# Side-chain changes in a nanobody against the synaptotagmin-12 C2 domain

The target is a C2 domain of mouse synaptotagmin-12.

Target sequence: TLGQVEVSMDYDGASHTLHVAVLQGKDLLEREEATFESCFMRVSLLPDEQIVGISRIQRNAYSIFFDEKFSVPLDPTALEEKSLRFSVFGIDEDERNVSTGVVELKLSVLDLPLQPFSGWL

Starting nanobody, numbered sequentially rather than by an antibody scheme: EVQLVESGGGVVQPGRSLRLSCAASGFTIKYYFMSWVRQAPGKGLEWIGDIFNEEFLFYNPSLKSLVTISRDDSTNTLYLQMNSLRAEDTAIYYCAKSTDTGLESIDLWGKGTLVTVSS

The two are predicted to dock like this:
Amino acid sequence: TLGQVEVSMDYDGASHTLHVAVLQGKDLLEREEATFESCFMRVSLLPDEQIVGISRIQRNAYSIFFDEKFSVPLDPTALEEKSLRFSVFGIDEDERNVSTGVVELKLSVLDLPLQPFSGWL
Amino acid sequence: EVQLVESGGGVVQPGRSLRLSCAASGFTIKYYFMSWVRQAPGKGLEWIGDIFNEEFLFYNPSLKSLVTISRDDSTNTLYLQMNSLRAEDTAIYYCAKSTDTGLESIDLWGKGTLVTVSS
Repeated sequence: TLGQVEVSMDYDGASHTLHVAVLQGKDLLEREEATFESCFMRVSLLPDEQIVGISRIQRNAYSIFFDEKFSVPLDPTALEEKSLRFSVFGIDEDERNVSTGVVELKLSVLDLPLQPFSGWL
Repeated sequence: EVQLVESGGGVVQPGRSLRLSCAASGFTIKYYFMSWVRQAPGKGLEWIGDIFNEEFLFYNPSLKSLVTISRDDSTNTLYLQMNSLRAEDTAIYYCAKSTDTGLESIDLWGKGTLVTVSS
């Protein structure tokens, strides 16, 4: 079971730029059989697998504040074709990065040219 | 055309330093992990390191004291600085584009540049 992440997204049509913020997360480190001391998030643009940004590493199990903002140039027509992938990685005691959750969101479902998105995923 | 072109290889004397460059075209390197990998004659691939930014910069522990990876996003170029070179550092050095860290994540390889460390 994945935790939740609060994100916001805004598309600036004048500059052809997608802005993505990763604000906070809940229950990101509480997995069935695993606990992690810290985590970070990666935001990728699909299908390109282009990394929009990687958050700083954050500690604490229940509620985590990332407060990260990323920007990537994006042609308006790409909003019909592309998705964002939000990935959570836990860092275990051997300092290995372990994928703990993924959510993908098609940009076409958000109508970003007309209004920003803010919410939990 | 998406490609990676390494340069800066050649013959160098032991103990010297060498800086390799990797020019990327057709994509913007700042949005990917970029890697250096080498292959000595008759050996397998040896991962040198990966870079995304200052916080996500990883080195092969056995090579960490000898190498420094950097990149210049404004010129779309990746660099490998190698110091105190020895004969065992003779290899073909490859620049690579990755979706994550490690050899298994590489999805684009450069052509390679030969470095020969010889008196």

All structures and outcomes here are computed predictions, and none is measured in an assay.

## 1. p.Tyr31Phe

Against the running best, at this point the starting design, the p.Tyr31Phe variant loses on predicted affinity. Binder Tyr31, in CDR1, rests against target Gln50 and Val72 and shares a backbone-to-backbone hydrogen bond with target Ile51. Phenylalanine lacks only the hydroxyl, yet the variant has no reliable modelled pose. The hydroxyl therefore seems to matter, although the contacts do not show why.

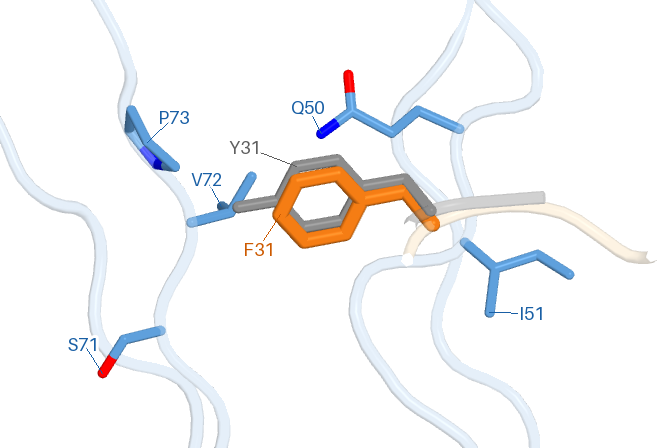
The p.Tyr31Phe change, with the old side chain in gray, the new one in orange, and target residues including Gln50, Ile51 and Val72 in blue. In every panel, a dashed line is a polar contact in that particular model; the discussion ignores those that don't recur across predictions.

## 2. p.Phe52Met

After p.Phe52Met, the predicted affinity for the target is lower. Binder Phe52, in CDR2, covers Ile51 and Ile54, two hydrophobic strand residues of the target. With methionine, the placement of the binder becomes uncertain. Both side chains are nonpolar, so the patch probably prefers a broad, rigid ring to a flexible chain.

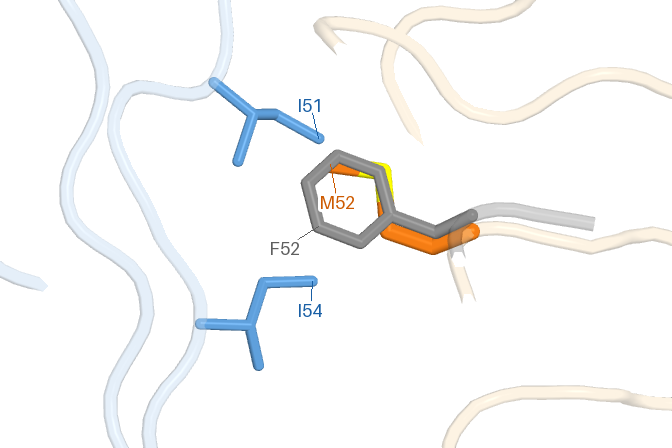
The p.Phe52Met change beside target Ile51 and Ile54.

## 3. p.Asp100Glu

With p.Asp100Glu on the binder, computed binding is down versus the running best. Binder Asp100, in CDR3, forms a salt bridge with target Arg42. Glutamate keeps the charge and adds a methylene group, but yields no dependable structure of the complex. Negative charge alone appears insufficient, and the reach of the carboxylate may matter too.

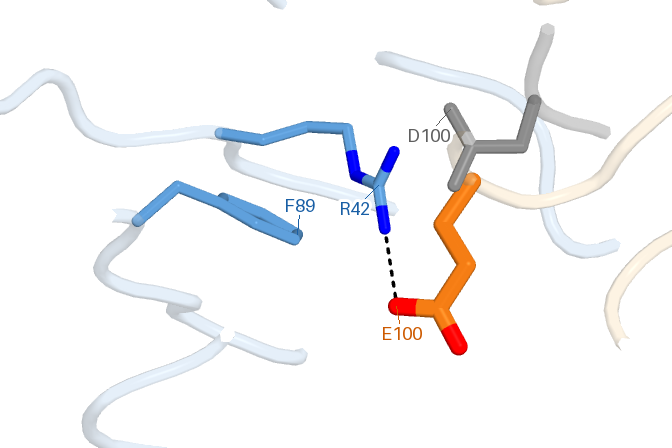
The p.Asp100Glu change with target Arg42 and Phe89.

## 4. p.Tyr32His

Against the running best, the p.Tyr32His variant loses on modelled affinity. Binder Tyr32, in CDR1, lies against target Gln50, whereas the histidine variant cannot be placed with confidence. The smaller, more polar imidazole may offer the glutamine a poorer packing surface than tyrosine does.

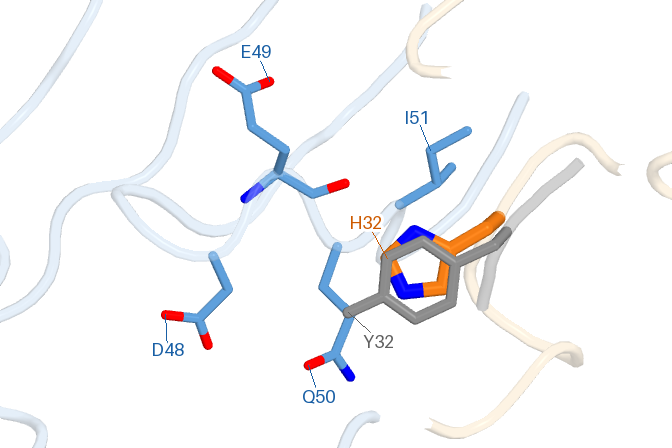
The p.Tyr32His change alongside target Asp48, Glu49, Gln50 and Ile51.

## 5. p.Phe56Leu

After p.Phe56Leu, the expected affinity is lower, and the starting design remains the running best. Binder Phe56, in CDR2, sits against a hydrophobic cluster of target Phe40, Ile54 and Ile57. Leucine leaves the binding pose unresolved. Its branched side chain is also hydrophobic, which suggests that the flat shape of a ring counts here.

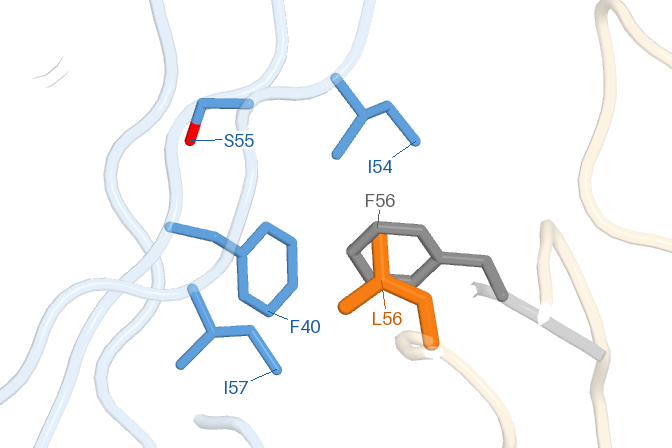
The p.Phe56Leu change with target Phe40, Ile54, Ser55 and Ile57.

## 6. p.Phe58Lys

With p.Phe58Lys on the binder, predicted binding is up, and this variant becomes the running best. Binder Phe58, in CDR2, has no consistent contact with the target, while lysine just grazes target Glu95. Replacing an unengaged hydrophobic ring with a positive charge near an acidic residue is plausibly favorable, though so light a contact does not establish the cause.

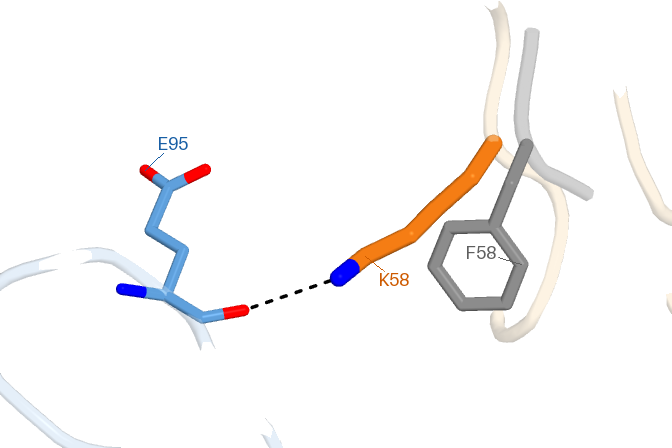
The p.Phe58Lys change near target Glu95.

## 7. p.Thr101Ile

Against the running best, which now carries Lys58, the p.Thr101Ile variant loses heavily on predicted affinity. Binder Thr101, in CDR3, has no regular partner on the target, and the isoleucine variant has no trustworthy pose. The contacts leave the loss unexplained. One possibility is that the small polar residue supports the shape of the loop that presents the neighboring Asp100.

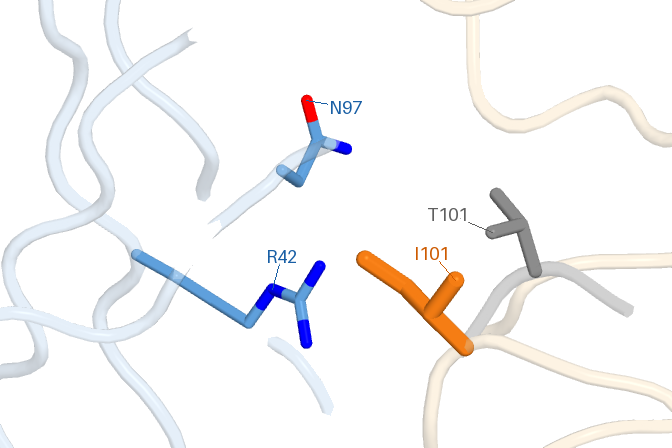
The p.Thr101Ile variant laid onto the earlier design's pose, with target Arg42 and Asn97.

## 8. p.Asp100Gln

After p.Asp100Gln, the computed affinity is much lower. Glutamine can form hydrogen bonds, but its neutral amide cannot reproduce the salt bridge from binder Asp100 to target Arg42, and no clear binding arrangement emerges. Like glutamate, it is longer than aspartate, so this CDR3 change probably disturbs both geometry and charge pairing.

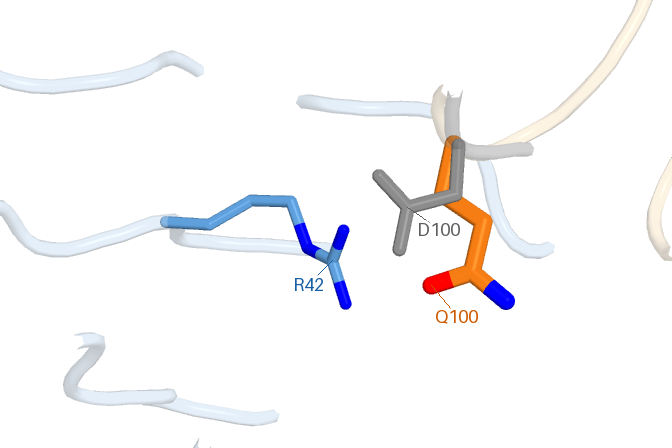
The p.Asp100Gln change beside target Arg42.

## 9. p.Tyr31Asn

With p.Tyr31Asn on the binder, modelled binding is sharply down. In the running best, Tyr31 packs against target Gln50, Ile51 and Val72 and keeps its backbone hydrogen bond to Ile51. Asparagine could in principle make the same backbone bond, but the variant's pose is uncertain. Taken with the phenylalanine result, this suggests that the position needs both the ring and its hydroxyl.

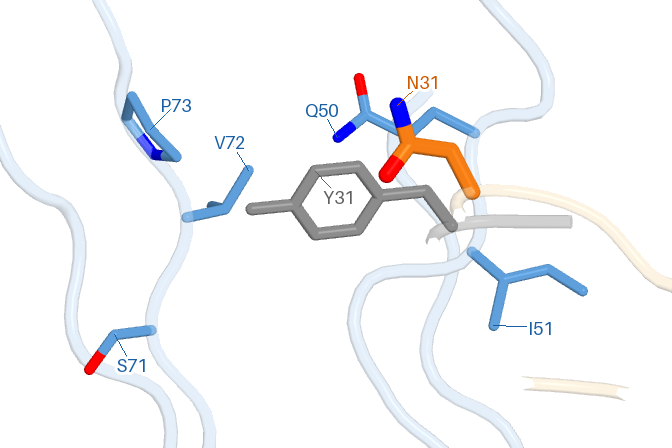
The p.Tyr31Asn change with target Gln50, Ile51, Ser71, Val72 and Pro73.

## 10. p.Phe56His

Against the running best, the p.Phe56His variant wins on predicted affinity, and His56 is carried forward with Lys58. Histidine preserves the packing against target Phe40, Ile54 and Ile57 and adds a hydrogen bond to the backbone of Ser55, in a target loop. Elsewhere, binder Tyr31 stops packing against target Ile51. The imidazole seems suited to a hydrophobic patch with a polar rim: it is flat, unlike leucine, and has ring nitrogens that phenylalanine lacks.

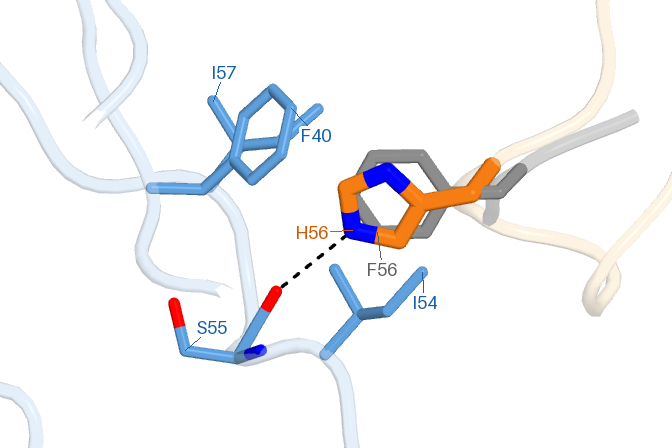
The p.Phe56His change among target Phe40, Ile54, Ser55 and Ile57.

## 11. p.Tyr32Arg

After p.Tyr32Arg, the expected affinity is far lower. Like tyrosine, arginine lies against target Gln50, and it adds hydrogen bonds to the backbone of target Asp48 and Glu49. Binder Tyr31 also regains its packing with target Ile51. These gains do not explain the outcome. Ordering and desolvating a long charged chain may cost more than the bonds return, and neither arginine nor histidine supplies tyrosine's broad ring.

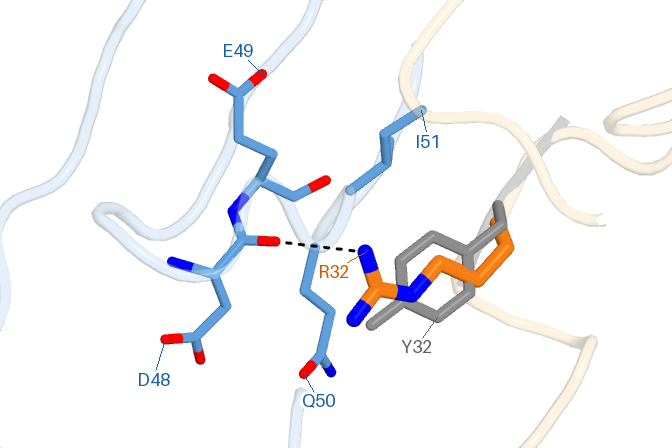
The p.Tyr32Arg change alongside target Asp48, Glu49, Gln50 and Ile51.

## 12. p.Phe33Tyr

With p.Phe33Tyr on the binder, computed binding is up, and Tyr33 joins His56 and Lys58 in the running best. At this CDR1 position, either ring packs against target Ile51 and Ile54, but tyrosine also forms a hydrogen bond to target Arg42. The gain probably comes from giving that arginine a polar partner alongside binder Asp100 while keeping the hydrophobic contacts.

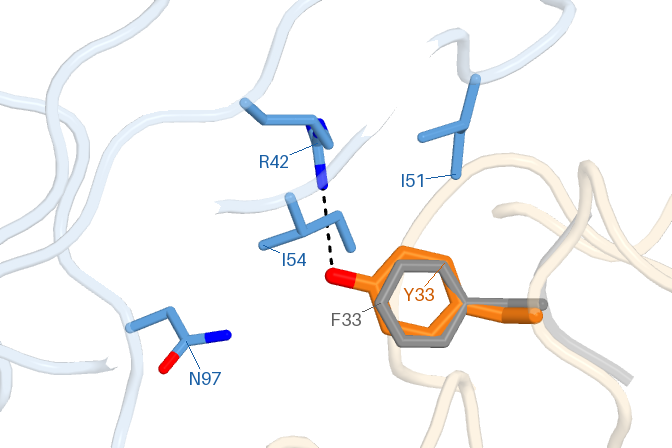
The p.Phe33Tyr change with target Arg42, Ile51, Ile54 and Asn97.

## 13. p.Asp100Trp

Against the running best, the p.Asp100Trp variant loses on modelled affinity. Tryptophan spreads across target Phe40, Arg42, Ile51, Ile54 and Phe89, and binder Tyr31 gains a contact with target Pro73. However, target Arg42 loses both its salt bridge and its hydrogen bond with binder Tyr33. The wider nonpolar contact apparently does not compensate for depriving a charged group of these partners.

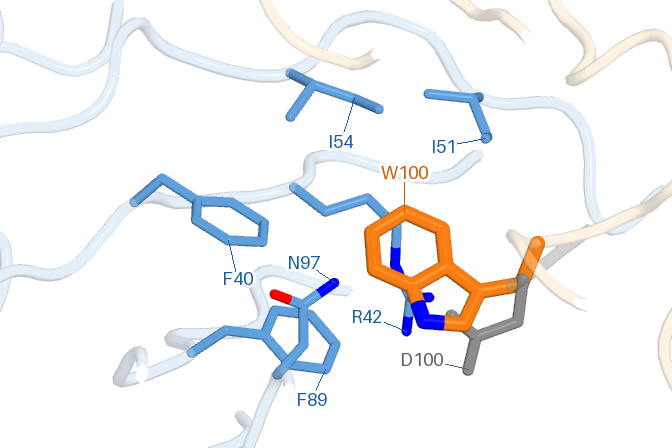
The p.Asp100Trp change among target residues including Phe40, Arg42, Ile51, Ile54 and Phe89.

## 14. p.Lys58His

After p.Lys58His, the predicted affinity is lower. In the current running best, binder Lys58 forms hydrogen bonds to target Asn97 and the backbone of target Glu95. Histidine only brushes Asn97. Binder Tyr33 also loses its bond to target Arg42, while binder Tyr31 picks up packing with target Pro73. Lysine's reach and charged tip may explain its advantage over both histidine and phenylalanine.

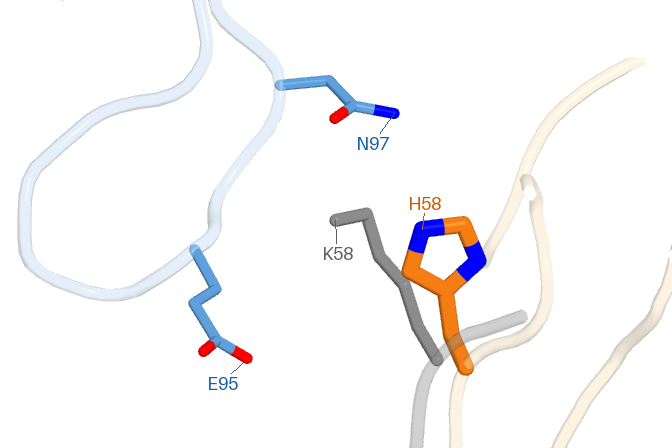
The p.Lys58His change near target Glu95 and Asn97.

## 15. p.Leu57Ile

With p.Leu57Ile on the binder, computed binding is essentially flat, and the running best keeps Leu57. Neither isomer makes a persistent target contact at this CDR2 position. That may be why it tolerates a conservative change, even though the residues on either side engage the target.

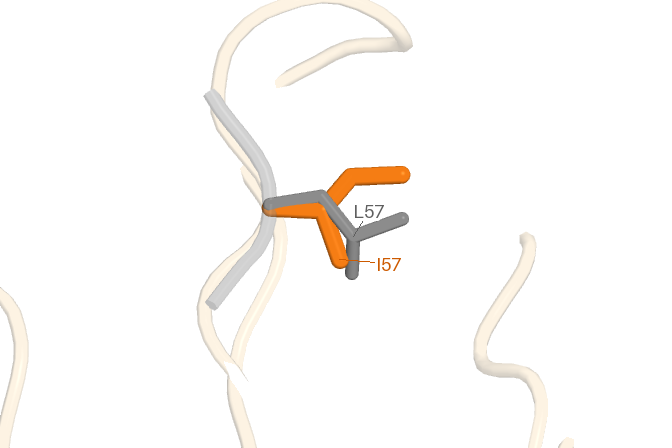
The p.Leu57Ile change, with no target residue close enough to be drawn.

## 16. p.His56Arg

Against the running best, the p.His56Arg variant loses on predicted affinity by a wide margin. The new side chain retains histidine's packing with target Phe40, Ile54 and Ile57 and its bond to the backbone of target Ser55. Elsewhere, binder Tyr33 loses its bond to target Arg42, and binder Glu55 loses both its packing against target Arg56 and its bond to the backbone of target Ile57. Accommodating the longer, charged residue seems to unsettle the surrounding interface.

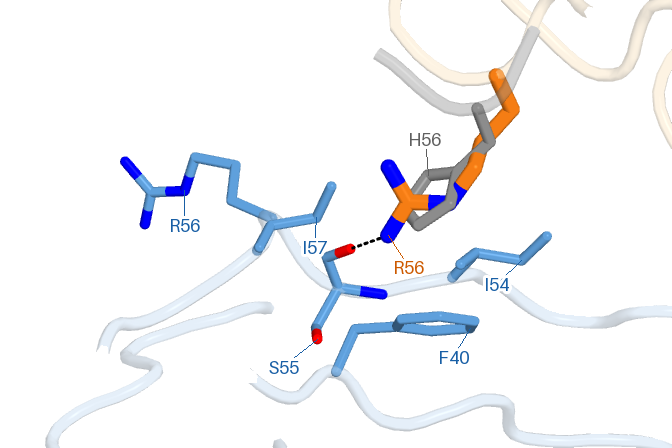
The binder's p.His56Arg change with target Phe40, Ile54, Ser55, Arg56 and Ile57.

## 17. p.His56Tyr

After p.His56Tyr, the modelled affinity is much lower. Tyrosine gives up histidine's hydrophobic contacts and its bond to target Ser55, making only glancing contact with target Asn97. Binder Glu55 loses its packing and hydrogen bond with target Ile57, and binder Lys58 its bond to target Glu95. Since phenylalanine can occupy this site, the added hydroxyl probably makes the side chain too long for it.

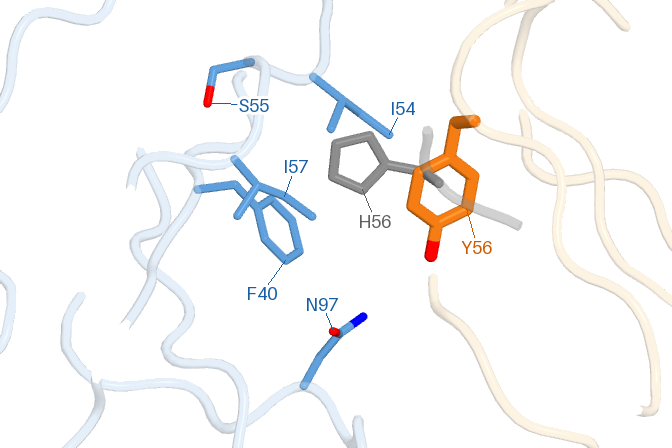
The p.His56Tyr change with target Phe40, Ile54, Ser55, Ile57 and Asn97.

## 18. p.Glu55Gly

With p.Glu55Gly on the binder, expected binding is down versus the running best. Binder Glu55, in CDR2, leans on target loop residues Arg56 and Ile57 and forms a hydrogen bond to the Ile57 backbone. Glycine keeps only a faint contact with Ile57. The missing side chain likely accounts for the loss, and greater backbone flexibility may add to it.

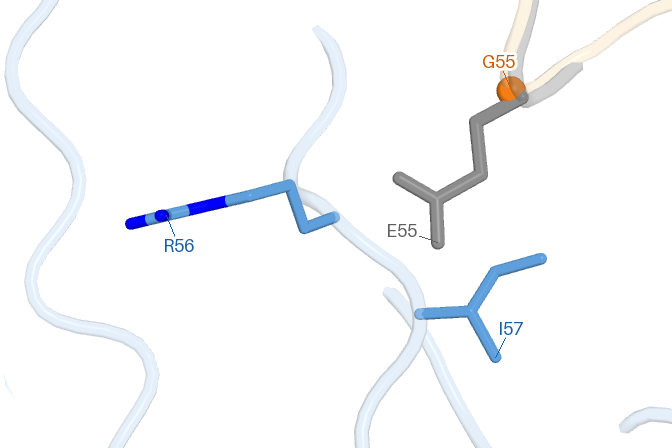
The p.Glu55Gly change beside target Arg56 and Ile57.

## The best design

The best design overall is variant 12, which combines p.Phe33Tyr, p.Phe56His and p.Phe58Lys. Its predicted binding is far better than that of the starting design, and its interface is modelled with confidence.

Final sequence: EVQLVESGGGVVQPGRSLRLSCAASGFTIKYYYMSWVRQAPGKGLEWIGDIFNEEHLKYNPSLKSLVTISRDDSTNTLYLQMNSLRAEDTAIYYCAKSTDTGLESIDLWGKGTLVTVSS

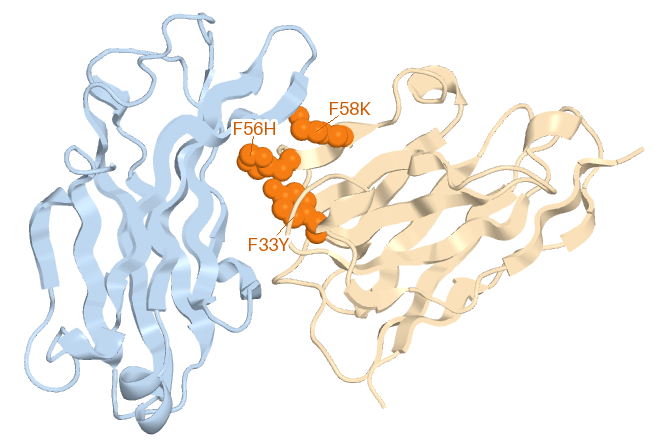
The whole final complex, with the target in pale blue, the binder in pale orange, and the side chains that differ from the start as orange spheres.

## What this target wants from a binder

The predictions favor rings over the target's hydrophobic surface, with polar groups placed to meet its edges. Binder Tyr33 and Phe52 cover target Ile51 and Ile54, and Tyr33 also bonds to target Arg42. At binder position 56, the preference is for a compact ring capable of hydrogen bonding: histidine fits against target Phe40, Ile54 and Ile57 while reaching the Ser55 backbone. Tyrosine is the best residue tried at binder positions 31 and 32, along the target strand bearing Gln50 and Ile51.

Around this core, the predictions favor charged side chains of particular lengths. The short binder Asp100 pairs with target Arg42, binder Glu55 holds the target loop at Arg56 and Ile57, and the long binder Lys58 reaches target Glu95 and Asn97. Binder Thr99 rests against target Glu49, but no variant tests its importance.

The changes predicted to weaken binding include trimming binder Tyr31, Tyr32 or Glu55, replacing the rings at 32, 52 or 56 with open chains, placing tyrosine at 56 or a ring at 58, and lengthening or neutralizing Asp100. Isoleucine at 101 is also strongly disfavored, although threonine there has no steady partner. Extra contacts alone are a poor guide: the favored changes add a polar interaction while keeping the position's existing packing and the surrounding hydrogen bonds.